# Reading a nanobody interface with BCTnown

The target is the bacterial protein BCTnown, or possibly one domain of it: MKYLSDFTQEKQTALFKETGAFFAFSQQQFEESKVEGVDYVSLVAGLVVPKENAKRLIEELEKINIEGVNNDLDEHGKKAIIRRELFNHECFYTGDISDCVDKLASYKITEEEIQAHYEYILKTEDVD

The starting binder is a 125-residue nanobody: QVQLVESGGGVVQTGDSLMLSCTVSGHISIYDMLGWFRQTPRKQREFVAAITVVGNSKIYGNSVKGRFTVSRDNAKNMVYLRMNSLKPEDTAVYFCAVADLITPLGDRLESVKYWGQGTQVTVSS

Modelled complex:
């Protein structure tokens, strides 16, 4: 079963290469990776990009994510995705679905739908 | 034009939980972050938490990491801050904010475009 990153990773890598974007988590990493004479700006989580490409990067990342979510839904369907994320976030171990609710918000899958399927799996499967 | 109206502040005890809400009116773009700052008297506003419009990535200040959670409800145009395990040092006026996602290198402050009016949170010993 694929994860969202399996639908998005190739396009994201190509986009980073095209825009000159890279991750830097220290000044040293930034200095080693920068192209001399290029003005960089920062986005979240250590992502840096040439200033001229920042808006394009954000726009194309949004498109890649939307397409990835739609492709994930088309290939697997809501129920399989909910099940995948419930196990991936260890929700049956903790009894807490909140990480799954946060992850699936971009899929427009409601907490109510997630809770219902969580309870169904508890009753019909061995989750240990 | 963007308007931000906070609610949910009040007086609570050490160890309590509290949730702040912010109603967001107006246009918010994929180039924005939504978040929370706080301020005590005679100090600069301190970053608390933010969430990106694109990707819903969450960022926390070191003093609140693990205790506070930021979230959005796009259908209701709301931003939330859930505060758990509150301490007296969390006492402050809390401000909802909209900031640019894109920041210059070397800039240690978020570029805030819009501020709310603030809501008081007081944590008693």
């Amino acid at each position: 079963m694929k994860y969202l990153s399996d639908f998005t990773q190739e396009k994201q890598t190509a986009l980073f290469k095209e825009t000159g974007a890279f991750f830097a988590f220290s000044q040293q990493q930034f200095e080693e990776s920068k192209v001399e004479g290029v003005d960089y700006v920062s986005l979240v989580a250590g992502l840096v990009v040439p200033k001229e490409n920042a808006k394009r990067l954000i726009e194309e990342l949004e498109k890649i994510n939307i397409e990835g979510v739609n492709n994930d839904l088309d290939e697997h369907g809501k129920k399989a995705i909910i099940r995948r994320e419930l196990f991936n976030h260890e929700c049956f171990y903790t009894g807490d679905i909140s990480d799954c609710v946060d992850k699936l918000a971009s899929y427009k899958i409601t907490e109510e739908e997630i809770q219902a399927h969580y309870e169904y799996i508890l009753k019909t499967e061995d989750v240990d | 034009q963007v308007q931000l109206v906070e609610s949910g502040g009040g007086v609570v005890q050490t160890g309590d939980s509290l949730m702040l809400s912010c109603t967001v009116s107006g246009h918010i773009s994929i180039y924005d972050m939504l978040g929370w700052f706080r301020q005590t008297p005679r100090k600069q506003r301190e970053f608390v938490a933010a969430i990106t419009v694109v990707g819903n990535s969450k960022i926390y200040g070191n003093s609140v990491k693990g205790r506070f959670t930021v979230s959005r409800d796009n259908a209701k145009n709301m931003v939330y801050l859930r505060m758990n395990s509150l301490k007296p040092e969390d006492t402050a006026v809390y401000f909802c904010a909209v900031a640019d996602l894109i920041t210059p290198l070397g800039d240690r402050l978020e570029s805030v475009k819009y501020w709310g009016q603030g809501t008081q949170v007081t944590v008693s010993s």

The site combines a helical face of the target, including Lys55, Ile58, Glu59 and Glu62, with a strand running from Tyr40 to Val44. The nanobody's CDR1 loop rests on the helix, while CDR2 and CDR3 reach both helix and strand. Residues are numbered sequentially along each chain, without an antibody numbering scheme.

All structures and binding effects here are computed, and none is measured. Each candidate is compared with the current lead, initially the starting nanobody.

## The helical face and the Val44 patch

The first candidate is Ile30→Phe + Tyr31→Ser. Both original CDR1 residues lie against target Ile58 and Glu59, and Tyr31 also touches Lys55 and hydrogen-bonds to Glu59. This variant's affinity is estimated to be far lower than the current lead's. No reliable pose emerges. Serine may leave a gap or phenylalanine may crowd the helix, but the effects cannot be separated.

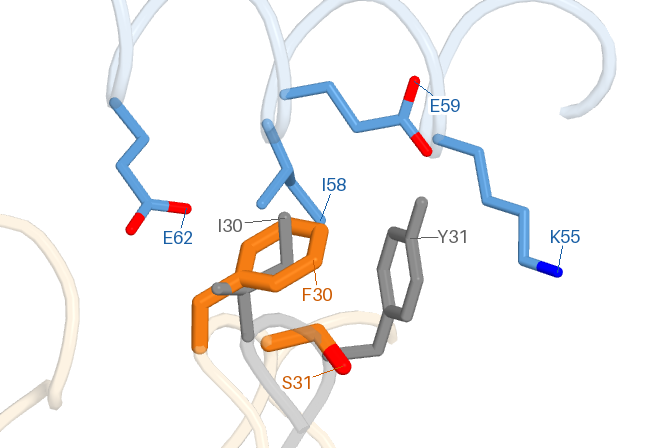
Ile30→Phe + Tyr31→Ser beside target Lys55, Ile58, Glu59 and Glu62, with old side chains gray, new ones orange and target residues blue. These views use one predicted model apiece and draw its polar contacts as dashes; the description keeps to bonds found in a majority of the models.

Ile59→Gly removes a CDR2 side chain that rests on target Val44. With this mutation, the binder is expected to bind less tightly, and its placement becomes uncertain. Glycine offers valine no side chain to pack against and may also loosen the binder's backbone.

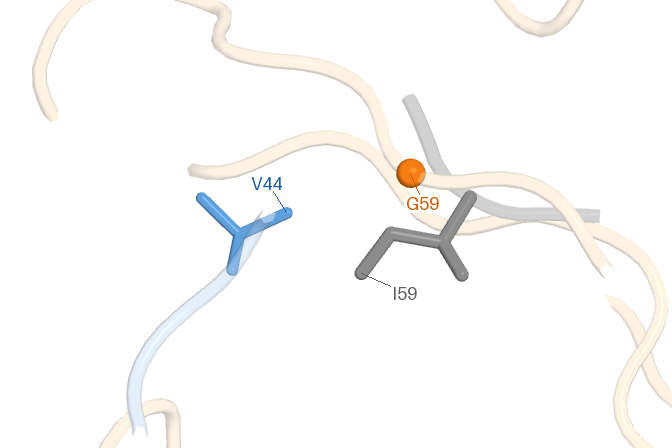
Ile59→Gly beside target Val44.

Tyr31→Lys puts a positive charge in place of the ring that covers target Lys55, Ile58 and Glu59. It probably leaves the modelled binder holding on much less tightly, and the pose is unresolved. Lysine could in principle pair with Glu59, but it lacks a flat packing surface and may be repelled by the target's Lys55.

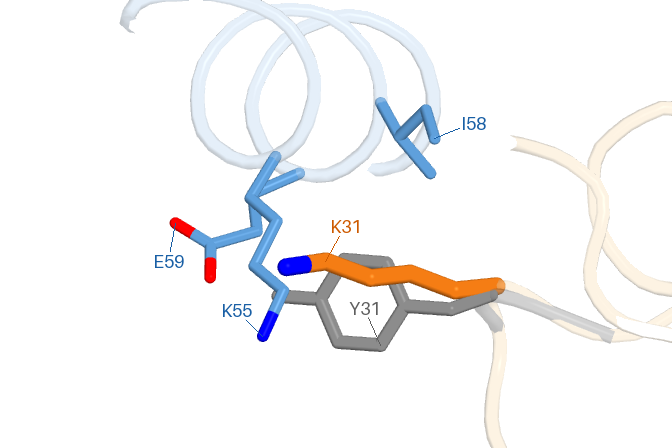
Tyr31→Lys, laid onto the earlier design's pose, with target Lys55, Ile58 and Glu59.

Ile30→Leu + Ile102→Arg changes the CDR1 contact with target Ile58 and Glu59, along with a CDR3 residue nestled among target Val41, Ala54 and Ile58. Under these mutations, predicted affinity moves sharply downward, with no dependable pose. Burying arginine's charge among nonpolar side chains is a plausible cost, though leucine may contribute.

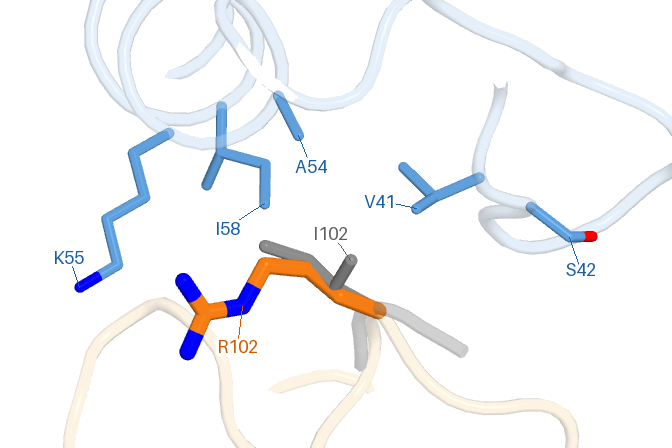
Ile102→Arg, laid onto the earlier design's pose, with target Val41, Ala54 and Ile58.

Ile59→Ser + Leu101→Arg replaces the binder's hydrophobic contacts with target Val44 and Ile58, respectively. The variant's affinity is estimated to be far below the current lead's, and the model cannot settle on a placement. Either polar replacement could be a poor partner for these greasy surfaces. The starting nanobody remains the current lead.

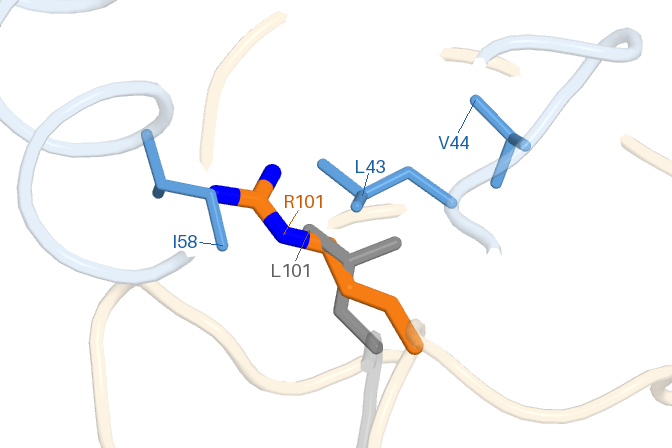
Leu101→Arg, laid onto the earlier design's pose, with target Leu43, Val44 and Ile58.

## CDR2, the helix and the strand edge

Gly55→Met + Ile59→Thr alters two CDR2 positions: Gly55 makes no lasting contact, while Ile59 sits on target Val44. With this pair, the binder is expected to bind much more tightly, and the candidate becomes the current lead. Met55 reaches target Leu61 and Asn65. Thr59 only grazes target Val44 and Ala45, and binder Met33 leaves Val44. The added packing along the helix may outweigh those losses, although neither mutation is tested alone.

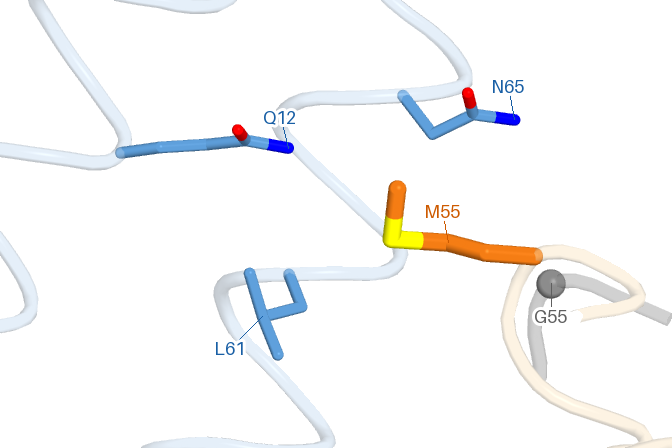
Gly55→Met with target Gln12, Leu61 and Asn65.

Next comes Val54→Ile + Thr103→Phe. In the current lead, Val54 fits against target Ile58, Leu61 and Glu62. Thr103 pairs backbone to backbone with target Ser42 and makes a further hydrogen bond to that residue's backbone. The changes probably leave the modelled binder much more weakly bound. Ile54 keeps the same neighbors, while Phe103 retains the backbone pairing and trades the additional bond for packing on Ser42 and Leu43. Extra bulk may strain the fit, but the contacts do not clearly explain so large a drop.

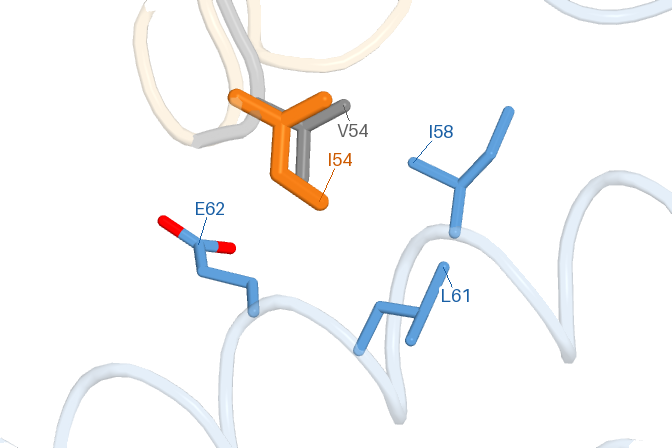
Val54→Ile with target Ile58, Leu61 and Glu62.

Tyr31→Gly strips away the CDR1 side chain that lies across target Lys55, Ile58 and Glu59. Under this mutation, computed affinity falls steeply, and no convincing pose remains. Losing both the ring's packing and its hydrogen bond to Glu59 is the likely cause.

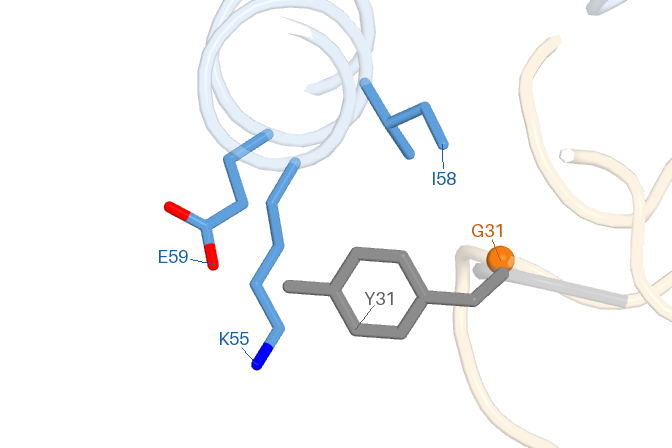
Tyr31→Gly with target Lys55, Ile58 and Glu59.

Thr52→Val + Thr103→Gln replaces one threonine touching target Val44 and another hydrogen-bonded to target Ser42. This variant's affinity is estimated to be higher than the current lead's, so both mutations are carried forward. Val52 stays on Val44, and Gln103 keeps only the backbone pairing with Ser42. Elsewhere, binder Asn56 gains hydrogen bonds to target Asp102 and binder Ser71 settles against it, while Met55 leaves target Asn65. A more hydrophobic partner for Val44 may help, as may these new contacts. Threonine's additional bond at position 103 appears dispensable.

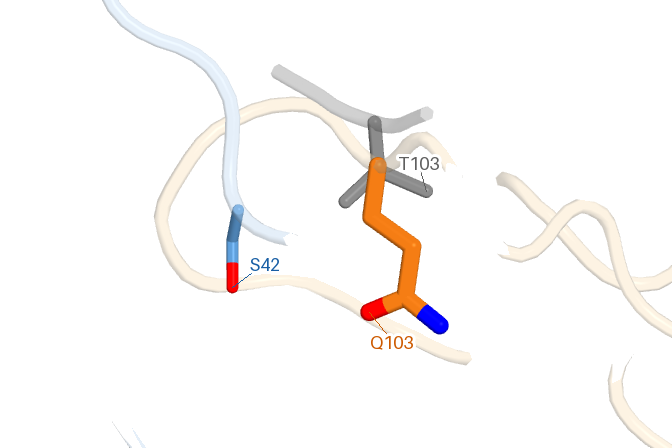
Thr103→Gln beside target Ser42.

## Around target Asp102 and Ile58

Lys58→Arg + Thr59→Met changes the binder's salt bridge to target Asp102 and a residue now resting on target Val44. With these mutations, the binder is expected to bind less tightly. Both new residues keep those partners, but a hydrogen bond from binder Asn56 to Asp102 disappears, as does a salt bridge between framework Lys76 and target Glu111. The larger side chains may disturb the surrounding polar network.

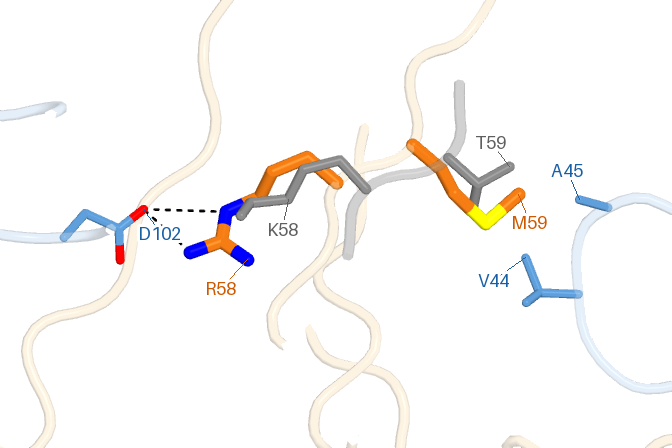
Lys58→Arg + Thr59→Met with target Val44, Ala45 and Asp102.

Ile30→Val + Val54→Leu reshapes two contacts with the helix. Ile30 now touches target Ile58, Glu59 and Glu62, and Val54 touches target Ile58, Leu61 and Glu62. The pair probably leaves the modelled binder far less tightly attached. Val30 has no stable contact, and both Leu54 and Met55 miss Leu61. Binder Met33 regains target Val44, but Tyr31 loses its packing on Glu59 and Asn56 loses a bond to target Asp102. Small changes of shape seem to unseat the loops.

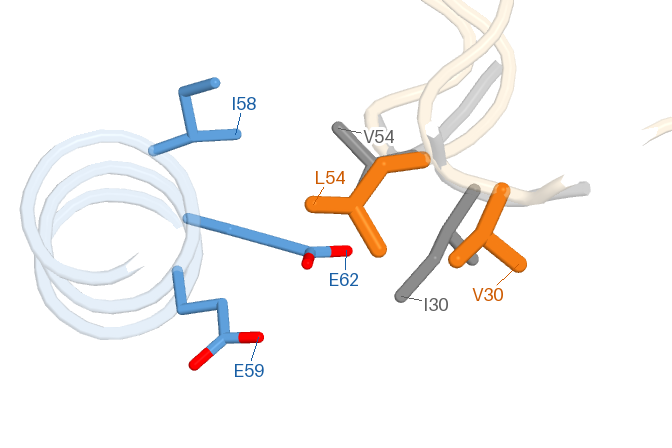
Val54→Leu + Ile30→Val with target Ile58, Glu59 and Glu62, the old binder laid onto the new pose.

Asn56→Gly + Gln103→Val affects the binder's hydrogen bonds to target Asp102 and its backbone pairing with target Ser42. Under this pair, predicted affinity moves downward. Val103 preserves the pairing, but Gly56 makes no lasting contact. Binder Lys76 also parts from target Glu111, and binder Ile102 from target Leu43. Losing asparagine's bonds is a reasonable explanation, though valine may share the cost.

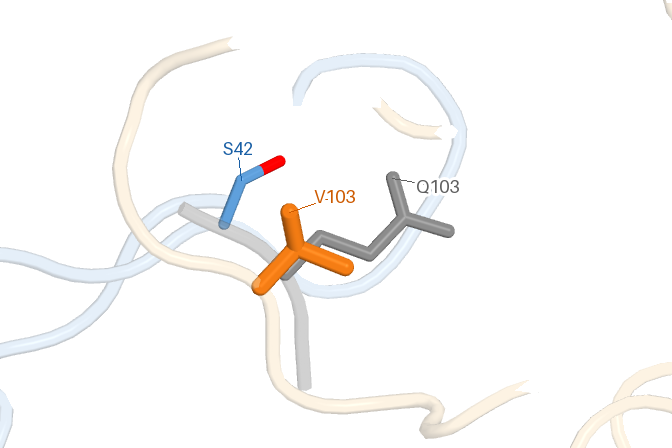
Gln103→Val beside target Ser42.

## The hydrophobic contacts of the three loops

Ile30→Leu + Thr59→Tyr replaces the binder residues lying against target Ile58, Glu59 and Glu62 and against target Val44, respectively. The variant's affinity is estimated to be much lower than the current lead's. Tyr59 covers Val44 and Ala45, but Leu30 retains only Ile58. Binder Val54 slips off target Leu61, and Asn56 loses a bond to target Asp102. Leucine branches differently from isoleucine and may fit the helix less well, while tyrosine's bulk could displace CDR2.

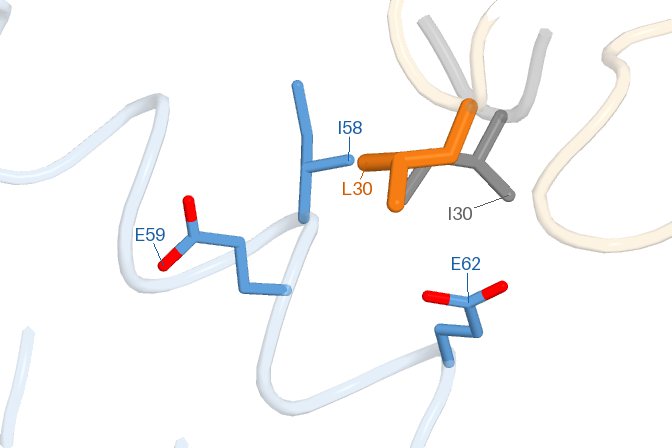
Ile30→Leu with target Ile58, Glu59 and Glu62.

Ile30→Thr + Leu105→Ile combines a change at that same helix contact with one in CDR3, where Leu105 lies against target Phe30, Tyr40, Val41 and Ser42. With these mutations, the binder is expected to bind far less tightly. Ile105 keeps those neighbors and adds target Val48, but Thr30 merely brushes target Glu62. Binder Val54 again leaves target Leu61, and Asn56 loses its bonds to target Asp102. A weakened grip on the helix seems the likelier cause.

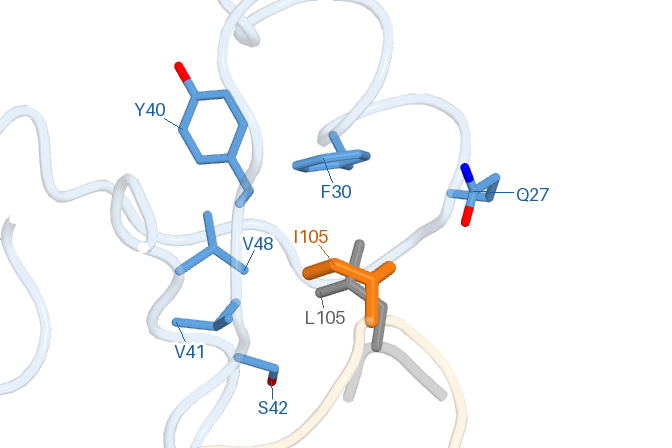
Ile30→Thr + Leu105→Ile is represented by Leu105→Ile, with target Phe30, Tyr40, Val41, Ser42 and Val48.

Tyr31→Trp enlarges the ring that covers target Lys55 and Ile58 and hydrogen-bonds to Glu59. It probably leaves the modelled binder much more loosely bound, with no trustworthy pose. Aromatic character alone appears insufficient: the position seems to need tyrosine's particular size and hydroxyl placement.

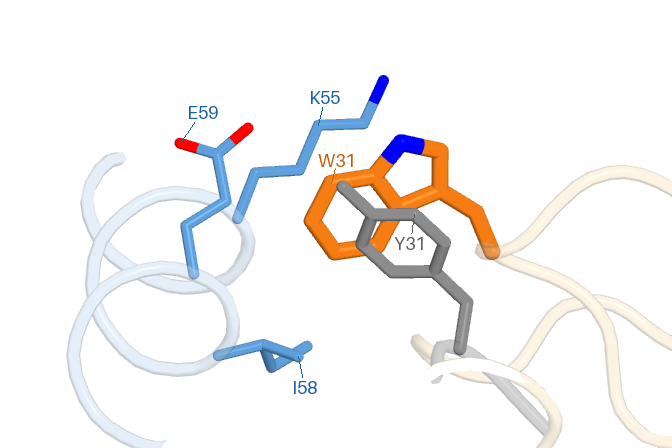
Tyr31→Trp with target Lys55, Ile58 and Glu59.

Leu101→Tyr introduces a ring where CDR3 now contacts target Leu43 and Ile58. Under this mutation, computed affinity moves upward, and the candidate becomes the current lead. Tyr101 keeps both partners and extends to target Val44. Binder Met33 returns to Val44 as Val52 and Thr59 leave it, and binder Ile102 loses target Leu43. The broad, uncharged ring probably spans the hydrophobic surface between strand and helix better than leucine does.

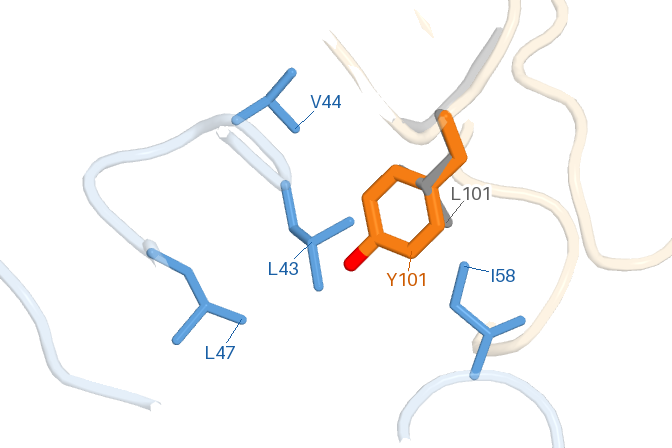
Leu101→Tyr with target Leu43, Val44, Leu47 and Ile58.

## The complete interface

The best design carries Thr52→Val + Gly55→Met + Ile59→Thr + Thr103→Gln + Leu101→Tyr. It has a confidently modelled interface and is predicted to bind much more tightly than the starting nanobody.

Its sequence is: QVQLVESGGGVVQTGDSLMLSCTVSGHISIYDMLGWFRQTPRKQREFVAAIVVVMNSKTYGNSVKGRFTVSRDNAKNMVYLRMNSLKPEDTAVYFCAVADYIQPLGDRLESVKYWGQGTQVTVSS

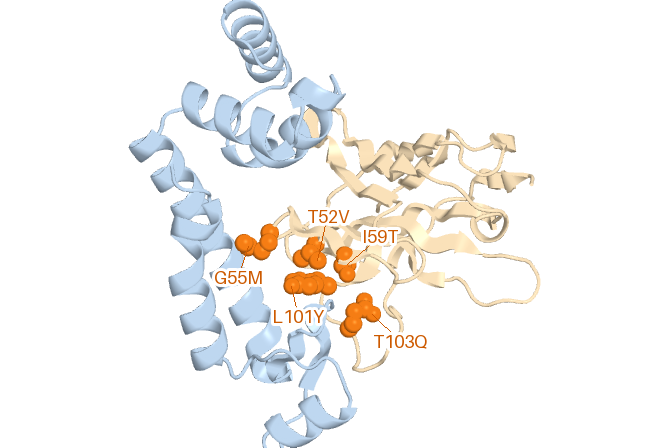
The whole final complex, with the target pale blue, the binder pale orange and side chains that differ from the start as orange spheres.

The predictions favor closely fitted hydrophobic side chains around target Ile58, Leu61 and Val44. In the binder, that means Ile30 and Tyr31 on the helix, compact Val54, long Met55 reaching Leu61, and Tyr101 bridging helix and strand. Binder Ile102 and Leu105 extend the packing along the strand. The clearest evidence concerns Tyr31 and Tyr101, since most other positions change only in pairs.

The favored polar contacts are backbone pairing between binder position 103 and target Ser42, and binder Asn56 and Lys58 facing target Asp102. Framework Lys76 adds a salt bridge to target Glu111, and framework Arg82 to target Asp96 and Asp99. Small, β-branched residues appear to suit binder positions 52 and 59.

The predictions argue against replacing Tyr31 and, less directly, against reshaping Ile30, enlarging Val54, putting glycine or bulky residues at binder position 59, or burying arginine at binder positions 101 and 102.